User: What surface does this minibinder cover on its target, a DUF1579 domain-containing protein from Herpetosiphon?

Target: MDAQTHSPDSLLTDLIGQWHGIARTWFDPATVVDESPIQGTFRQIGESRFVLYEYDGTFEGNPLHGAAIYGYNQWTQRFEGVWVDSFHMTTNIMVSTGIPGDSQLNVQGTYLVEGSLPWGWRTTIVVEHADRLTLTCYNRAPDGPETRAIEIQYHRV

Starting binder: MDLITLQAAYHQLKTVLDEKKAQGFTDKQVAREMVRFLAHNHPDFSAEDKQQILNKVLEHNGLPDYKLTLEEYEGVERQVLEEDA

Model: It covers a patch of strands and loops rich in aromatic residues, including the target's Phe27, Phe87, His88, Tyr111, Trp119 and Trp121, along with the acidic Asp28, Glu60 and Glu114. The binder's first helix makes most of the contact. All structures and binding effects here are computed, not measured.

User: What does A31V do? The binder's Ala31, in helix 2, has no lasting contact with the target.

Model: The prediction is essentially unchanged. Valine does not engage the target either, which probably explains why. The starting design remains the parent sequence, meaning the best so far and the basis for the next trial.

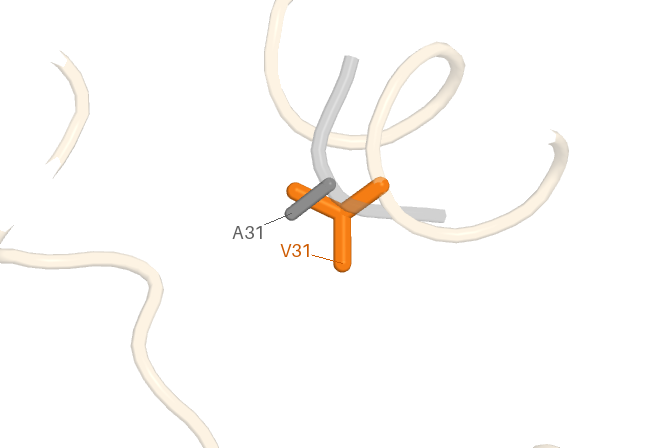
A31V, with the old side chain gray and the new one orange; target residues, blue in close-ups, are too distant to appear. In every panel, a dashed line is a polar contact in that particular model; the description keeps to bonds found in a majority of the models.

User: And K56R? Lys56, in binder helix 3, lies against target Phe27 and forms a salt bridge with Glu60.

Model: This is a predicted gain, and K56R joins the parent sequence. Arginine keeps both interactions, while binder Pro43 now meets target Glu114. The longer side chain with its flat, charged tip may serve the ring and the acid better, though the contacts alone do not establish that.

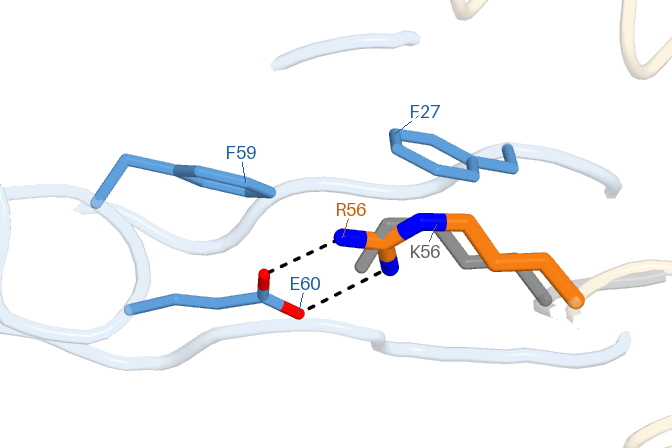
K56R beside target Phe27, Phe59 and Glu60.

User: What about I4N+Q7F, in helix 1? Binder Ile4 sits against target His88, Met89, Tyr111 and Trp121. Binder Gln7 touches target Phe27 and Trp121 and hydrogen-bonds to the backbone of Trp26 and Ala149.

Model: The pair brings a predicted gain, and both are carried forward. Asn4 adds hydrogen bonds with target His88 and Tyr111. Phe7 gives up glutamine's bonds but nestles among target Thr25, Phe27, Trp121, Ala149 and Ile150. Polar anchoring and hydrophobic burial could each help, and this trial cannot separate them.

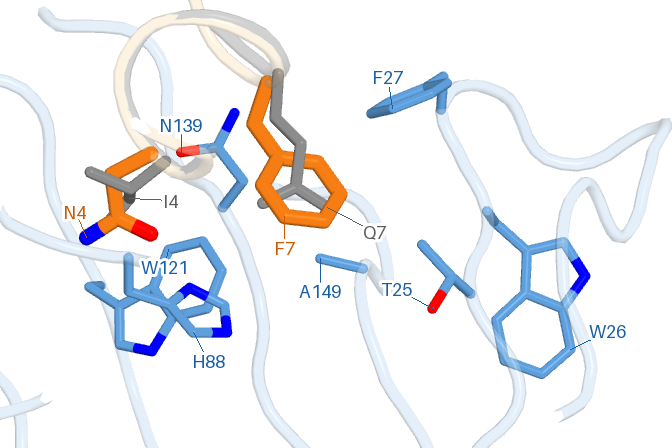
I4N+Q7F among target residues including Phe27, His88, Trp121 and Ala149.

User: How does Q12S+R56H fare? Gln12, in binder helix 1, rests on target Trp119, and binder Arg56 spans target Phe27 and Glu60.

Model: It gives a predicted loss, so neither is kept. Ser12 hardly reaches Trp119, and His56 leaves Phe27 and has a hydrogen bond to Glu60 in place of the salt bridge. Shorter reach at either position could be responsible.

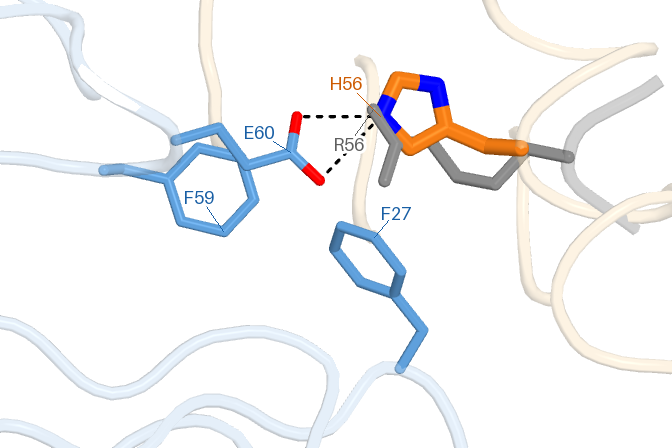
R56H near target Phe27, Phe59 and Glu60.

User: What happens with D2L+F7Q? Asp2, in the binder's opening loop, touches target His88 and Met89 and hydrogen-bonds to Thr90. Binder Phe7 occupies the pocket by target Phe27 and Trp121.

Model: A large predicted loss follows, and the parent sequence stands. Leu2 touches Thr90 without bonding to it. Gln7 recovers its bonds to the target backbone but loses most of the pocket packing, and binder Asn4 loses its bonds to target His88. Either substitution might loosen the start of the helix.

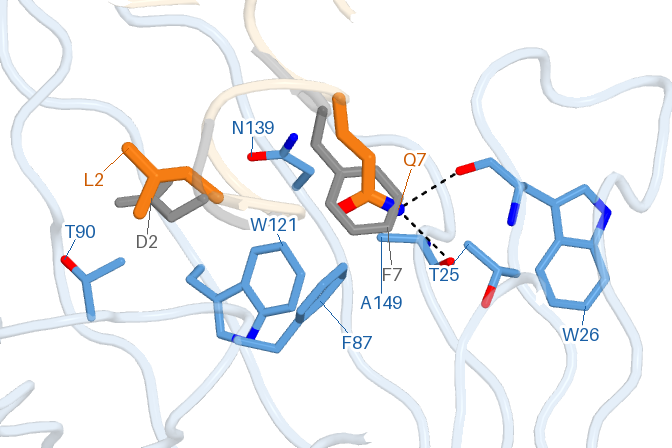
D2L+F7Q with target residues including Trp26, Phe87, Thr90 and Trp121.

User: And D44S? Asp44, in a binder loop, lies against target Glu114.

Model: The result is a predicted gain, so D44S enters the parent sequence. Ser44 hydrogen-bonds with Glu114 through both backbone and side chain. The likely benefit is that a small polar partner replaces repulsion between two negative charges.

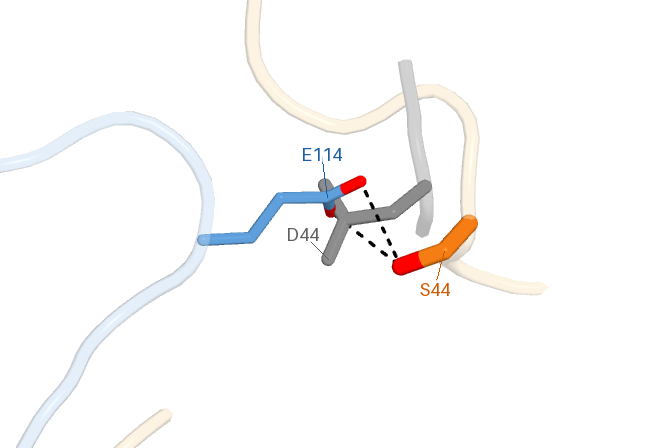
D44S beside target Glu114.

User: What does F7L do? Binder Phe7 contacts target Thr25, Phe27, Trp121, Ala149 and Ile150.

Model: It comes out about level in the predictions, and Phe7 stays. Leucine keeps only Phe27 and Trp121, and binder Asn4 loses its bond to target Tyr111. Nonpolar packing against those two rings may supply most of what this position needs.

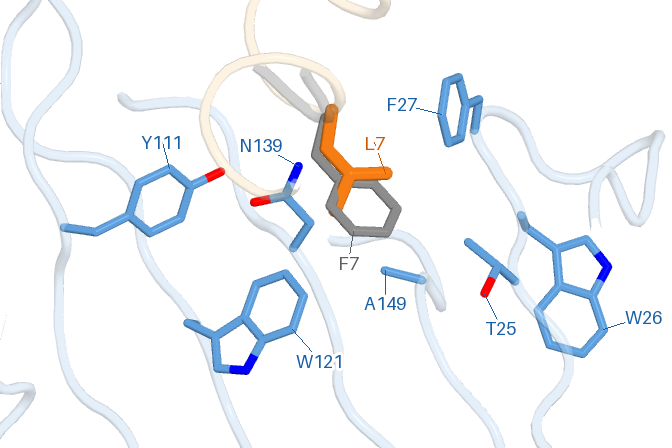
F7L among target residues including Thr25, Phe27, Trp121 and Ala149.

User: How about M1V+K14H? The binder's terminal Met1 grazes target Phe87, and its Lys14, in helix 1, lies against target Asp28.

Model: That is a predicted loss, and both are dropped. Val1 stays as peripheral as methionine, while His14 scarcely meets Asp28. Binder Tyr10 also loses Asp28, and binder Leu6 leaves target Phe27. Removing a positive charge near the acid is a plausible cause, although K14H is not isolated.

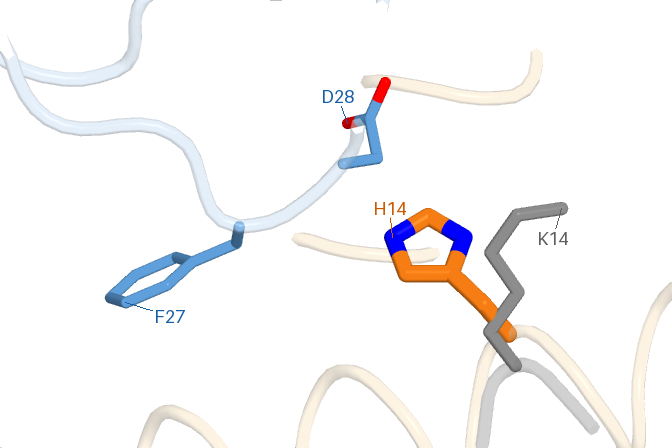
K14H near target Phe27 and Asp28.

User: What about N4L+N61V? Binder Asn4 hydrogen-bonds with target His88 and Tyr111, and Asn61, in a binder loop, brushes target Asp28.

Model: The predicted loss is large, leaving the parent sequence as it is. Leu4 preserves the packing and backbone bonds but cannot make the side-chain bond to His88. Val61 has no stable contact, and binder Tyr10 again loses Asp28. Either site could contribute.

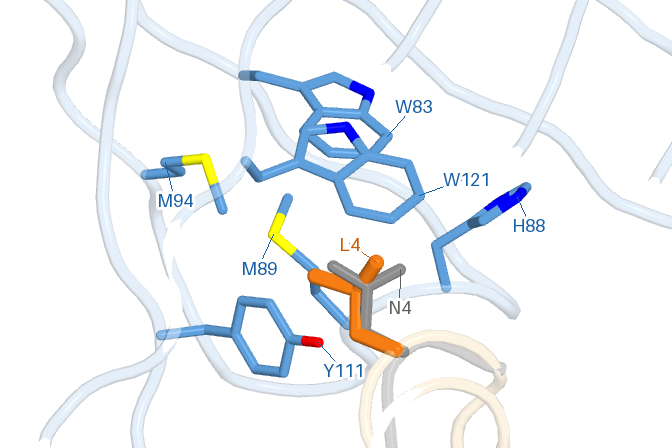
N4L with target residues including His88, Met89, Tyr111 and Trp121.

User: And N4Y+S44R? Binder Asn4 bonds with target His88 and Tyr111, and binder Ser44 with target Glu114.

Model: Together they produce a large predicted loss and are set aside. Tyr4 packs against the same neighbours as asparagine but makes none of its hydrogen bonds. Arg44 trades serine's bonds for a salt bridge to Glu114. The added bulk and charge pairing apparently fail to replace those bonds.

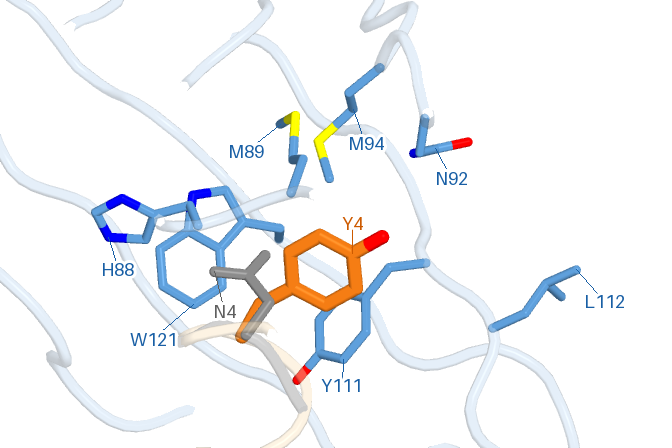
N4Y among target residues including His88, Met89, Tyr111 and Trp121.

User: What does M1Q change? Binder Met1 only skims target Phe87.

Model: No real difference is predicted, so Met1 remains. Glutamine is just as marginal, suggesting that this side chain matters little. Elsewhere, binder Ile53 picks up target Phe27 and binder Phe7 loses target Ile150.

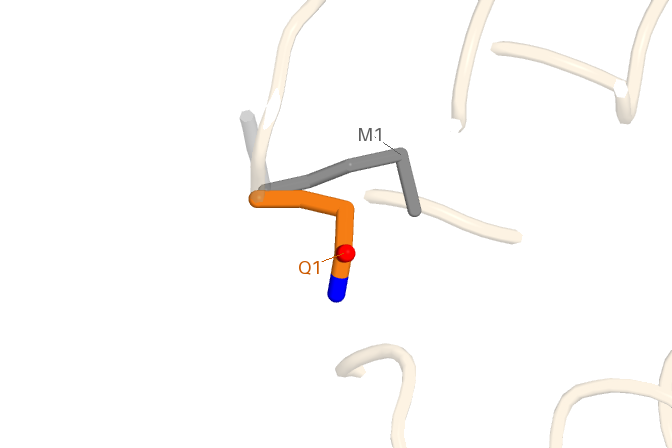
M1Q, with no target residue near enough to be drawn.

User: How does L3W fare? Leu3, in binder helix 1, sits against target Phe59, Phe87 and His88, with a backbone hydrogen bond to Phe87.

Model: It causes a large predicted loss, and Leu3 is retained. Tryptophan reaches target Leu64, Asp85 and Ile150 and even bonds to Asp85, but loses His88 and the backbone bond. Binder Asp2 and Asn4 also lose interactions with His88. The bigger ring probably pushes this segment out of position.

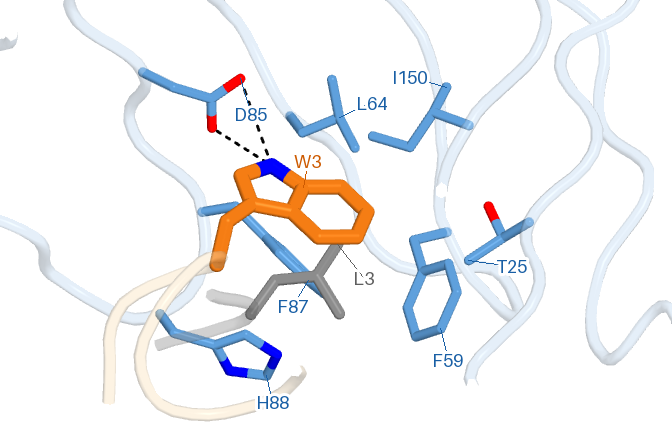
L3W with target residues including Phe59, Leu64, Asp85, Phe87 and His88.

User: What about D2L+A8L? Binder Asp2 touches target His88 and Met89, and Ala8, in binder helix 1, touches target Val113 and Trp119.

Model: Neither is adopted, as the pair shows a large predicted loss. Leu2 shifts to target Phe87 and Thr90, and Leu8 adds target Ser116. Binder Asn4 loses its bond to target Tyr111 and its packing with Trp121. Either leucine may alter how the helix sits.

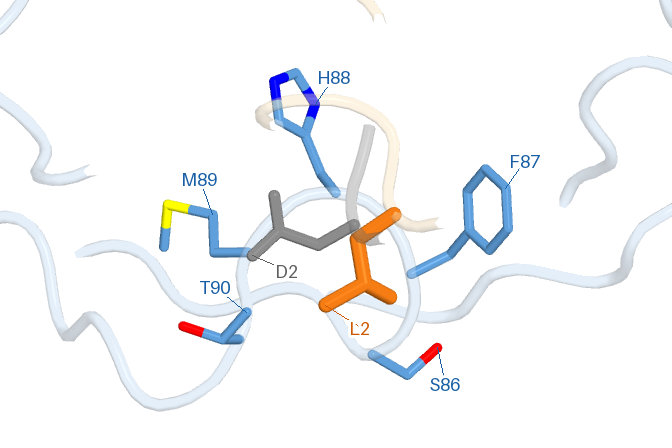
D2L beside target Ser86, Phe87, His88, Met89 and Thr90.

User: And N4V+F45Q? Binder Asn4 bonds with target His88 and Tyr111, while Phe45, in a binder loop, just brushes target Glu114.

Model: The outcome is a large predicted loss, so the parent sequence holds. Val4 keeps the packing and backbone bonds but lacks the side-chain bond to His88. Gln45 remains marginal at the interface, so any cost there might lie within the binder's own fold.

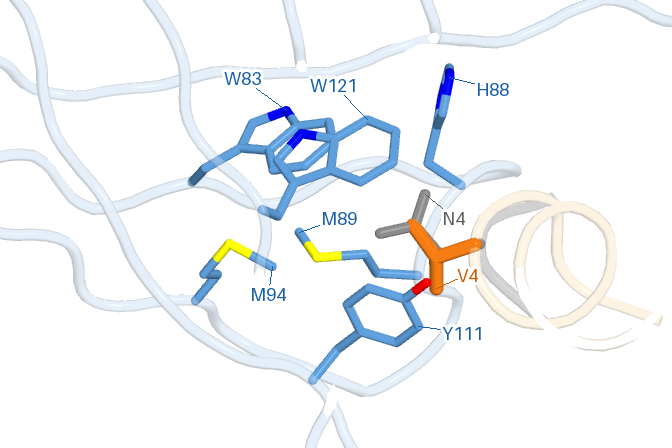
N4V near target residues including His88, Met89, Tyr111 and Trp121.

User: What does Y10R do? Tyr10, in binder helix 1, lies against target Phe27 and Asp28 and hydrogen-bonds to the latter.

Model: Arginine brings a large predicted loss and is not kept. It touches Phe27 but forms no salt bridge with Asp28, despite its opposite charge. Binder Arg56 also loses Phe27, and binder Ser44 loses its backbone bond with target Glu114. Tyrosine's rigid ring probably places its hydroxyl in a way a flexible chain cannot imitate.

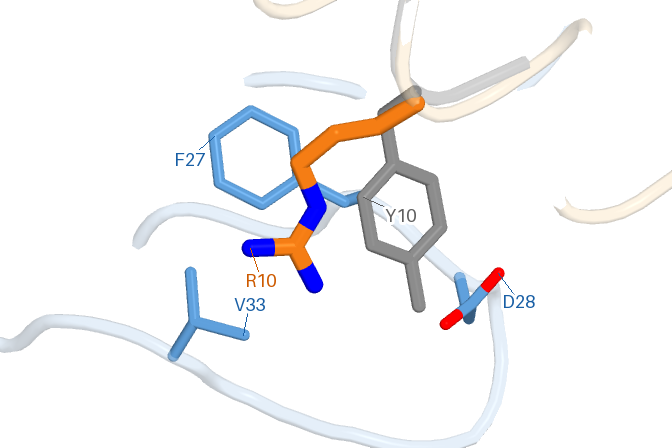
Y10R beside target Phe27, Asp28 and Val33.

User: How about F7H? Binder Phe7 fills the pocket lined by target Thr25, Phe27, Trp121, Ala149 and Ile150.

Model: There is a predicted loss, and Phe7 stays. Histidine bonds to the backbone of target Trp26 but loses Thr25 and Ile150. Since leucine loses those too and holds level, polarity in a hydrophobic pocket is the likelier problem.

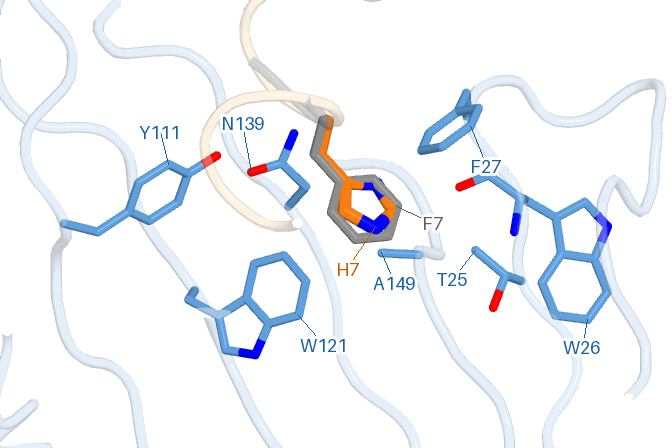
F7H among target residues including Trp26, Phe27, Trp121 and Ala149.

User: And N4V alone? Binder Asn4 sits among target His88, Met89, Tyr111 and Trp121, with its side chain bonded to His88.

Model: By itself it gives a predicted loss, so Asn4 remains. Valine keeps everything except that side-chain bond, which suggests the bond matters. The loss is smaller than with N4V+F45Q, implying that F45Q adds a cost in that pair.

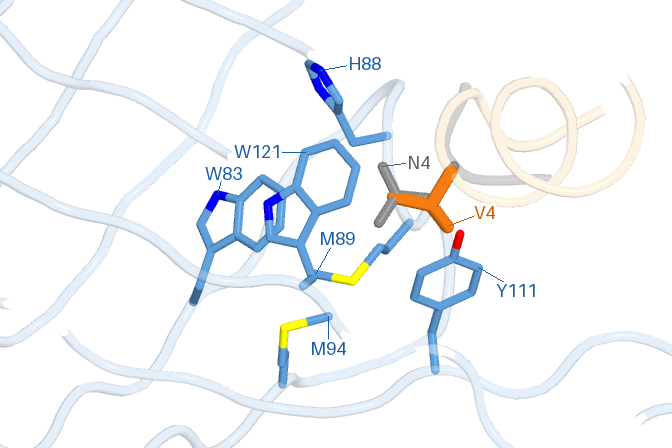
N4V with target residues including Trp83, His88, Tyr111 and Trp121.

User: Which design is best overall?

Model: The one carrying I4N+Q7F+D44S+K56R. It shows a large predicted gain over the start, and its interface is modelled with confidence.

Final binder: MDLNTLFAAYHQLKTVLDEKKAQGFTDKQVAREMVRFLAHNHPSFSAEDKQQILNRVLEHNGLPDYKLTLEEYEGVERQVLEEDA

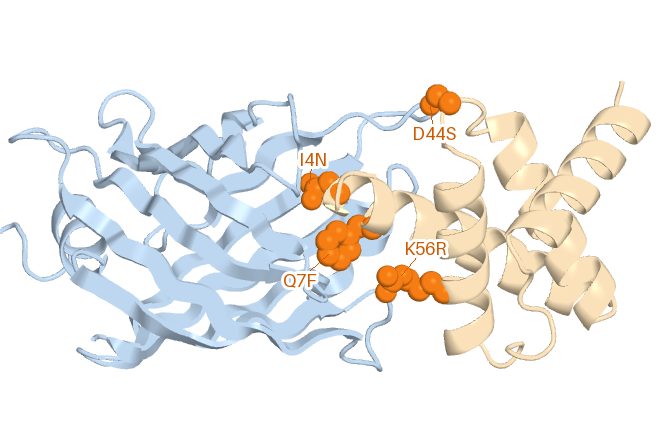
The final complex, with the target pale blue, the binder pale orange and the side chains that differ from the start as orange spheres.

User: What does this target want from a binder?

Model: The predictions favor a closely fitted first helix. That means Leu3 against target Phe59 and Phe87, Asn4 bonding to target His88, a nonpolar phenylalanine or leucine at position 7 against target Phe27 and Trp121, and Tyr10 spanning target Phe27 and Asp28. Around that core, they favor partners for the target's acids: a small, neutral Ser44 for Glu114 and Arg56 for Glu60. Keeping binder Asp2, Lys14 and Phe45 also looks prudent, though that evidence comes from paired substitutions. Binder positions 1 and 31 tolerate the single substitutions tried.

They argue against tryptophan at binder position 3, side chains at 4 that forfeit the His88 bond, polar residues at 7, arginine at 10 and a negative charge at 44. Extra contacts from a bulkier residue are not expected to help when they disturb the helix's existing hydrogen bonds to the target.